The target is an SCP2 domain-containing protein.

Target sequence: MLEILLTMQQRLDASPHLLRLGKLFCETVLIEVEDRSFYLQFRDGHLVSITPGPSAKTPWRFALRTDKAALAAFWEPVPKPGFHDIFGLVKIGRGRIDGDILALVKNLRFFKEFMALGRPAAGGEKPA

Starting nanobody, numbered sequentially along its chain: EVQLVESGGGLVQAGGSLRLSCVASGIDDDLLLMAWYRQPPGNERDWVATIFLDRTYYADSVKGRFTVSRDNAKNTLYLQMNSLEPEDTATYYCWDVINEIWGQGTLVTVSS

The two are predicted to dock like this:
Amino acid sequence: MLEILLTMQQRLDASPHLLRLGKLFCETVLIEVEDRSFYLQFRDGHLVSITPGPSAKTPWRFALRTDKAALAAFWEPVPKPGFHDIFGLVKIGRGRIDGDILALVKNLRFFKEFMALGRPAAGGEKPA
Amino acid sequence: EVQLVESGGGLVQAGGSLRLSCVASGIDDDLLLMAWYRQPPGNERDWVATIFLDRTYYADSVKGRFTVSRDNAKNTLYLQMNSLEPEDTATYYCWDVINEIWGQGTLVTVSS
């Protein structure tokens, strides 16, 4: 899990279009996968820290909560229907989004593309 | 093809009520994350309300007067508007946040 998040951080730094898309995104996002949690701190579209939890005192703006198998399916090169989109996970009952949904909506395209950076295809090429 | 069609707008006196409808076709997300916006004459679109699953969010200017809801069996999003004020005069649009689709709008005019 942490290894994939670190890879996504590196890929984000190598994606000028995505950094521009997220240039106003300065939030902490909680990613919870069953009993494991990670606090992703963003500043100006960069993922500046990844902190393992749990930590009841660490503030976060919104959270994505899911299970290992669902997230692994989401990160497959060609995800199955329902697993291709974080909202697809919510629709099929495999994901939950908590917290400030308005902050997520305001930066939706950035966050969806960031989450997709965990896929092998994203790691092989830079967006145009 | 996703399409959103608003209806229920019209002329109403201040203090009155209206219910707007937004009928969706081609939606495969069950209206999971939907919003209402309004555009007053000569102004930009302003956010009014958002519904995500069973959670609702409102602009301060409409809290306590407006209620957003949906009926998935009818594929329809609603905005119940009570205690209308002249400042609520606008064209109202529904917005499918996930699919990034706007409706065509329905005009609401509130007379004093």

Every structure and binding outcome here is computed, and none has been measured.

Does binding rise after L33V in CDR1 and Y58F in CDR2?

Prediction: Yes, it rises, and this variant becomes the incumbent. The shorter Val33 gives up Leu33's contacts with target Phe87 and Val105, while position 58 has no stable contact either way. The binder shifts, bringing its Leu32 against target Lys91 and moving its framework Trp47 from target Leu102 to Val105 and Lys106. The new seating may explain the gain, but neither replacement can be credited alone.

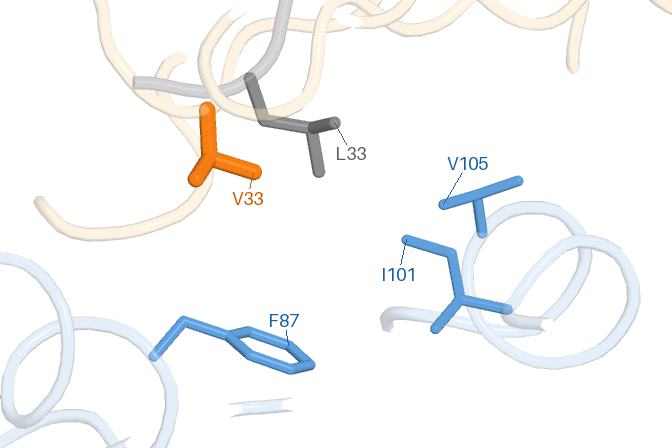
L33V is shown near Phe87, Ile101 and Val105, with the old side chain gray, the new one orange and target residues blue. These views use one predicted model apiece and draw its polar contacts as dashes; the text goes by what most predictions agree on, which may be fewer bonds.

Are D29P and L32Y in CDR1, with E100D in CDR3, affinity-enhancing, affinity-reducing or affinity-neutral?

Prediction: Affinity-enhancing, so all three are carried forward. Tyr32 covers target Val90 as well as Lys91, while Pro29 loses only a marginal contact. Glu100 paired with target Lys112 but sat near the negative Asp85; the shorter Asp100 pairs with Arg109 instead. Broader packing and less repulsion may both contribute.

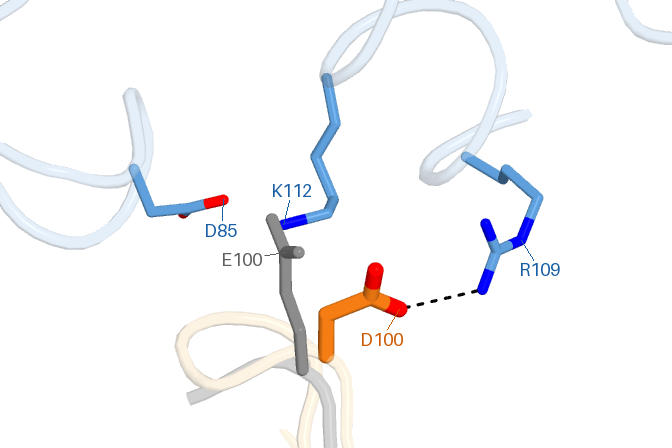
E100D is shown with target Asp85, Arg109 and Lys112.

Would you expect T50K in CDR2 to help the binder engage the target?

Prediction: No, it should hinder engagement severely. Thr50 rests against Val105 on a target helix, and with lysine there the binder finds no reliable placement. A long, charged side chain probably fits poorly against this nonpolar spot.

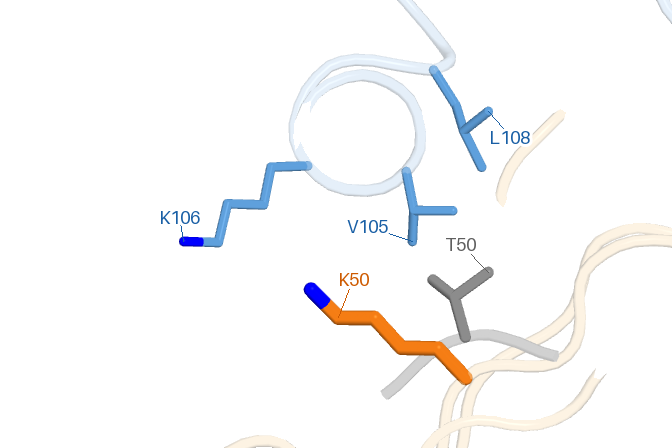
T50K is shown with target Val105, Lys106 and Leu108.

How does a variant with D30N in CDR1, plus W95R and I98V in CDR3, compare with the incumbent?

Prediction: It probably underperforms by a wide margin, and its pose is uncertain. Asp30 only grazed target Lys91, but Trp95 lay against Leu108, Arg109 and Lys112, and Ile98 nestled among Asp85, Phe87, Gly88 and Lys91. Arginine would bring positive charge to a positive patch, and valine would fill less space, though the blame cannot be divided.

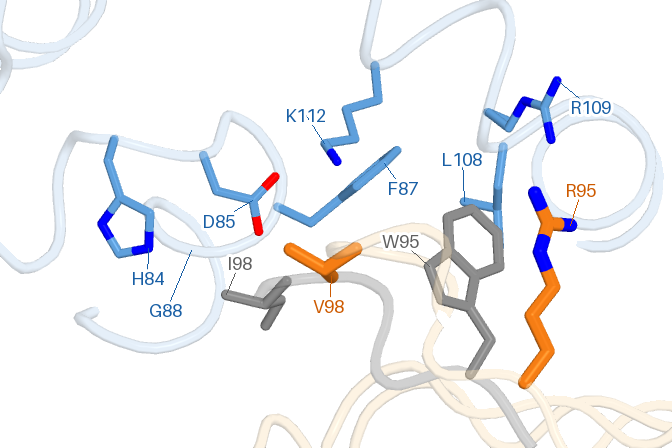
I98V and W95R are shown with target His84, Asp85, Phe87, Gly88, Leu108, Arg109 and Lys112.

Does binding rise after W95F alone?

Prediction: No, it falls. Phenylalanine still meets target Arg109 but no longer reaches Leu108 or Lys112, and the binder's Asp100 loses its salt bridge. Tryptophan's larger ring seems needed to span this patch.

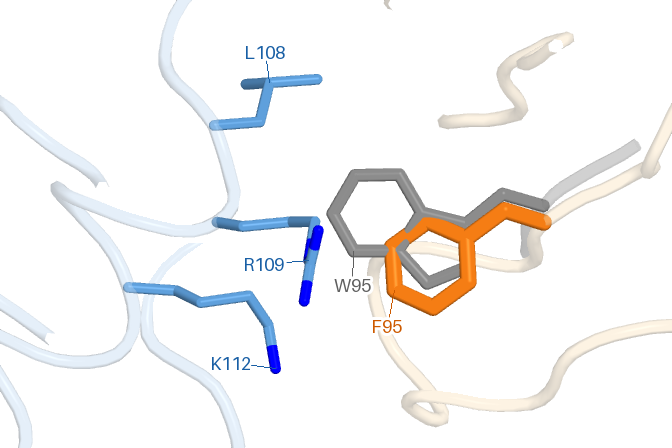
W95F is shown with target Leu108, Arg109 and Lys112.

How would you categorise Y32L together with R55I and Y57E in CDR2?

Prediction: Affinity-reducing. Leu32 keeps target Lys91 but loses Val90. Ile55 settles against target Ile101, which Arg55 only brushed, while Glu57 lets go of it and sets a charge beside Leu102 and Val105. The binder's Asp100 also loses its salt bridge. Giving up both aromatic rings plausibly costs more than the isoleucine adds.

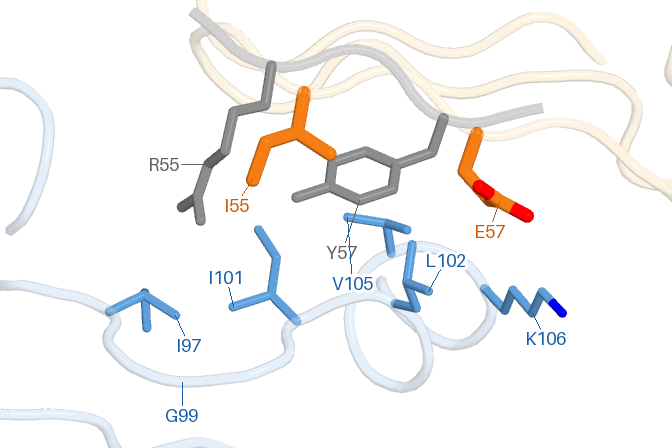
Y57E and R55I are shown with target Ile97, Gly99, Ile101, Leu102, Val105 and Lys106.

Should T50S, F52Y and Y57T, all in CDR2, help engagement?

Prediction: No, they should hinder it greatly, leaving no dependable pose. The original residues together cover target Phe87, Ile101, Leu102 and Val105. Shrinking two side chains and adding a hydroxyl to the third probably suits this greasy surface badly.

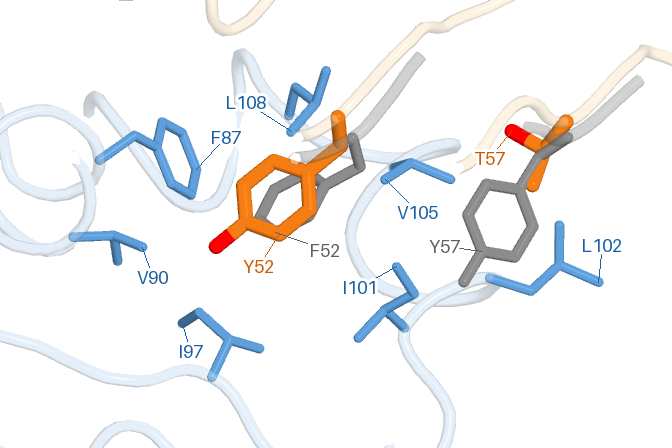
F52Y and Y57T are shown with target Phe87, Val90, Ile97, Ile101, Leu102, Val105 and Leu108.

How does V33L, which restores the starting residue, fare against the incumbent?

Prediction: It probably outperforms the incumbent, and so takes its place. Val33 hardly reached target Leu108, whereas Leu33 lies against Phe87. The binder's Tyr37 and Trp102 gain contact with target Arg109, although its Phe52 leaves Phe87 and Val105. Leucine's reach appears useful in this setting, suggesting that the first step's gain owes more to Y58F or the shifted pose than to valine itself.

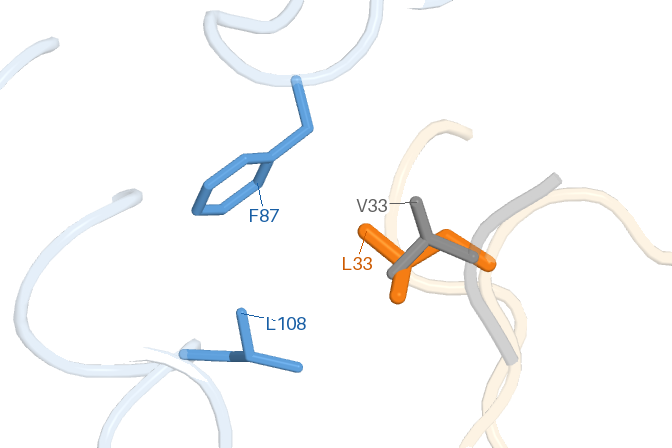
V33L is shown with target Phe87 and Leu108.

Does binding rise after P29E and D30Y in CDR1?

Prediction: No, it falls sharply. In the incumbent, Asp30 forms a salt bridge with target Lys91. Tyr30 makes no lasting contact, and Glu29 takes over the bridge from a previously idle position. The binder's Trp102 also leaves target Arg109. These changes do not readily explain so large a drop.

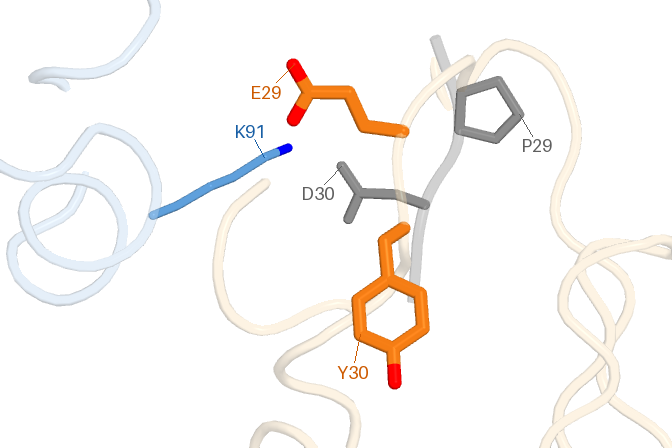
D30Y and P29E are shown with target Lys91, the old binder laid onto the new pose.

Do W95Q and V97R in CDR3 enhance affinity, reduce it or leave it alone?

Prediction: They reduce it greatly, and no convincing complex emerges. Val97 touched target Phe87 and Leu108, and its backbone hydrogen-bonded to Lys112. Arginine probably suits those neighbours poorly, while glutamine lacks the broad ring that Trp95 laid across target Leu108, Arg109 and Lys112.

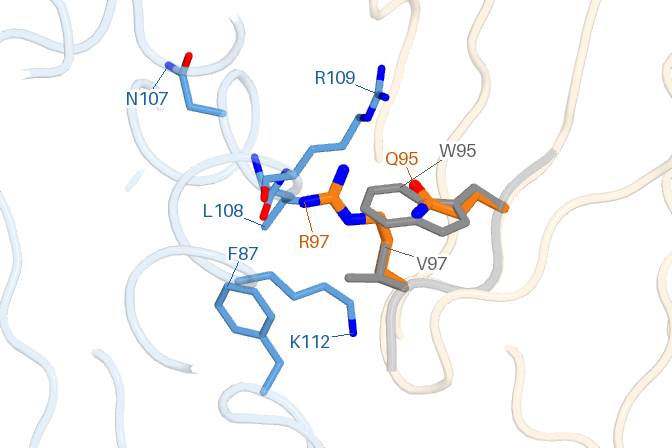
V97R and W95Q are shown with target Phe87, Asn107, Leu108, Arg109 and Lys112, the variant laid onto the earlier design's pose.

Would you expect Y32F, I98T and D100N to help?

Prediction: No, engagement seems about the same, and the incumbent stays. Phe32 holds target Lys91 and adds Val90. Thr98 keeps the backbone hydrogen bond to target His84 and the contact with Phe87, but trades Gly88 and Lys91 for Asp85. Asn100 touches target Lys112 as Asp100 did. Each replacement may be tolerated, or gains and losses may cancel.

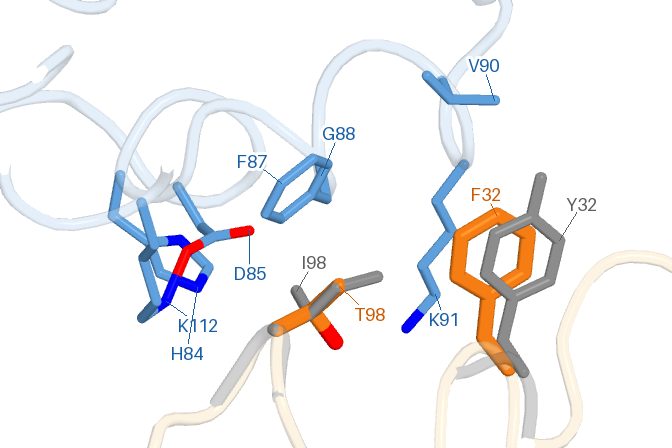
I98T and Y32F are shown with target His84, Asp85, Phe87, Gly88, Val90, Lys91 and Lys112.

How does D30Y on its own compare with the incumbent?

Prediction: It probably underperforms. Tyrosine only skims target Lys91, where aspartate formed a salt bridge. The binder's Asp28 picks up that bridge, while its Asp100 leaves target Lys112. As with Glu29 earlier, a neighbouring acid apparently does not make up for Asp30.

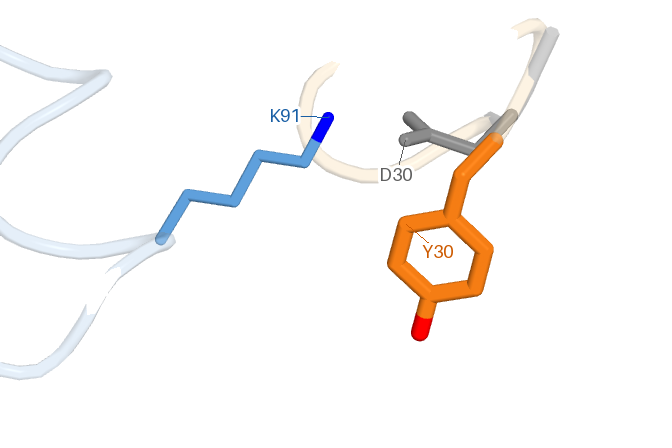
D30Y is shown with target Lys91.

Does binding rise after L53G and R55G in CDR2, with N99K in CDR3?

Prediction: Yes, it rises, making this the new incumbent. Positions 53 and 55 have no firm contact before or after. Asn99 brushed target His84, and Lys99 sits near Lys91, where like charges should repel. The binder's Trp47 gains target Leu102, its Phe52 moves from Ile101 to Val90, and its Trp95 leaves Leu108. The glycines may let CDR2 settle differently, but the contacts give no clear explanation.

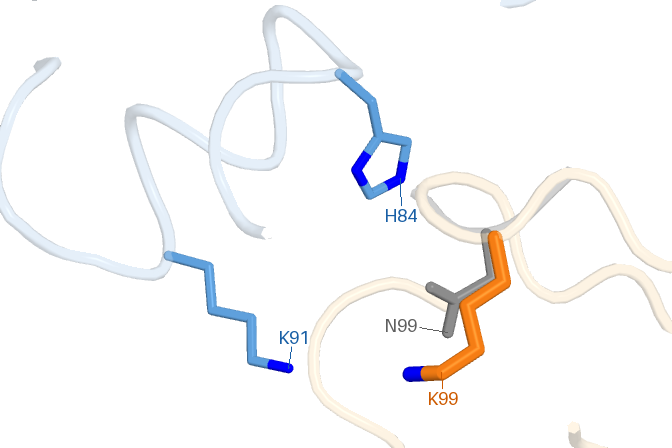
N99K is shown with target His84 and Lys91.

In which category would you put F52V, Y57I and I98H?

Prediction: Strongly affinity-reducing, with no trustworthy pose. Phe52 met target Val90, and Tyr57 spanned Ile101, Leu102 and Val105, so smaller branched side chains may fall short despite being hydrophobic. Histidine also puts a polar ring where Ile98 fitted against target Phe87 and Gly88. Any of these could be responsible.

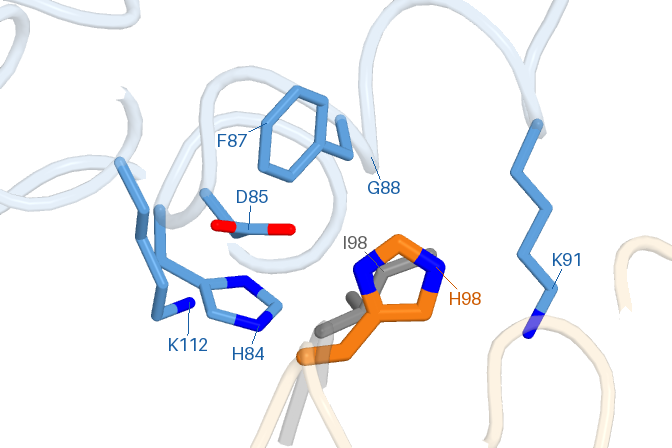
I98H is shown with target His84, Asp85, Phe87, Gly88, Lys91 and Lys112.

Should Y32E help the binder engage the target?

Prediction: No, it should hinder engagement. Tyr32 lies against target Lys91, whereas Glu32 forms no persistent contact despite its complementary charge. The binder's Trp95 regains target Leu108, but that is not enough. Position 32 seems to serve by packing along the lysine's hydrocarbon stem.

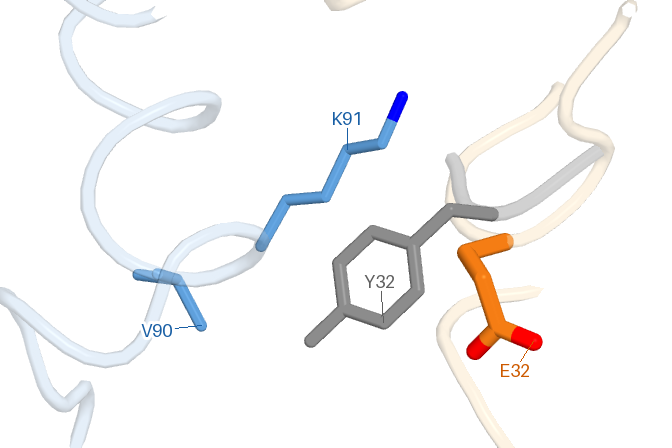
Y32E is shown with target Val90 and Lys91.

How does a variant with Y32N and Y57V measure up to the incumbent?

Prediction: It probably underperforms badly. Asn32 loses target Lys91, and Val57 keeps Val105 but cannot reach Ile101 or Leu102. The binder's Trp47 and Phe52 also leave target Leu102 and Val90. New contacts elsewhere, including a hydrogen bond from its Thr50 to the backbone of target Val105, apparently cannot offset losing both rings.

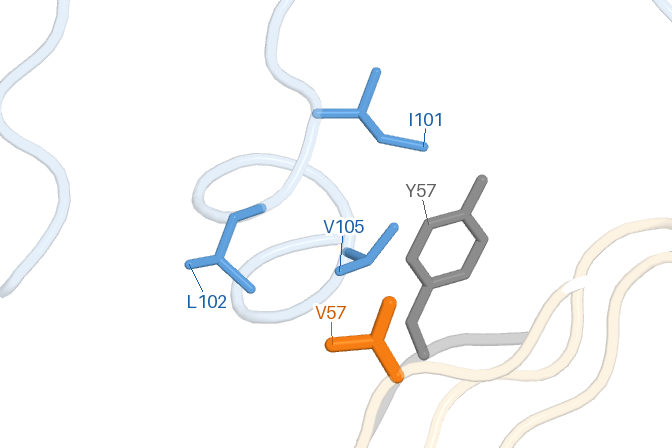
Y57V is shown with target Ile101, Leu102 and Val105.

The best design overall carries D29P, L32Y, L53G, R55G, Y58F, N99K and E100D. It is predicted to bind far better than the start, with a confidently modelled interface.

Final sequence: EVQLVESGGGLVQAGGSLRLSCVASGIDPDLYLMAWYRQPPGNERDWVATIFGDGTYFADSVKGRFTVSRDNAKNTLYLQMNSLEPEDTATYYCWDVIKDIWGQGTLVTVSS

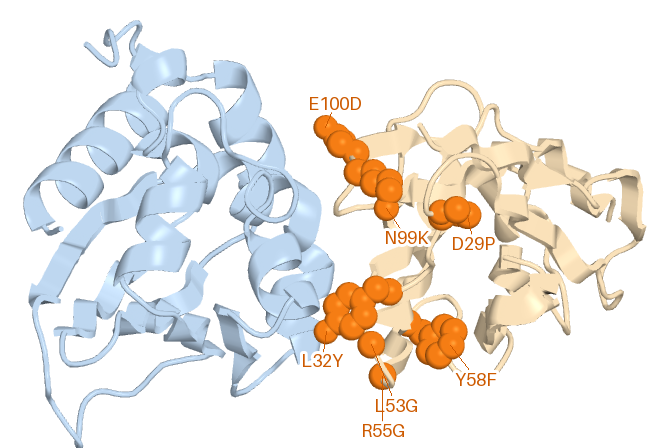
The final complex is shown with the target pale blue, the binder pale orange and side chains that differ from the start as orange spheres.

The predictions favor a binder that covers this target's hydrophobic helical surfaces with large side chains. Binder Trp47, Thr50 and Tyr57 cover target Ile101, Leu102 and Val105, while Leu33, Phe52 and Ile98 meet the patch around Phe87 and Val90. Binder Trp95 lies against target Arg109 and Lys112, and backbone hydrogen bonds from binder Val97 and Ile98 fasten CDR3 to Lys112 and His84. Target Lys91 appears best served by an aspartate at binder position 30 and an aromatic ring at 32.

Single replacements argue against tyrosine at 30, glutamate at 32, valine at 33, lysine at 50 and even the modest shrinkage to phenylalanine at 95. Every variant altering Phe52, Tyr57 or Val97 is also predicted to bind more weakly, though each carries other replacements. The predictions favor keeping these anchors and exploring peripheral positions such as 53, 55 and 58.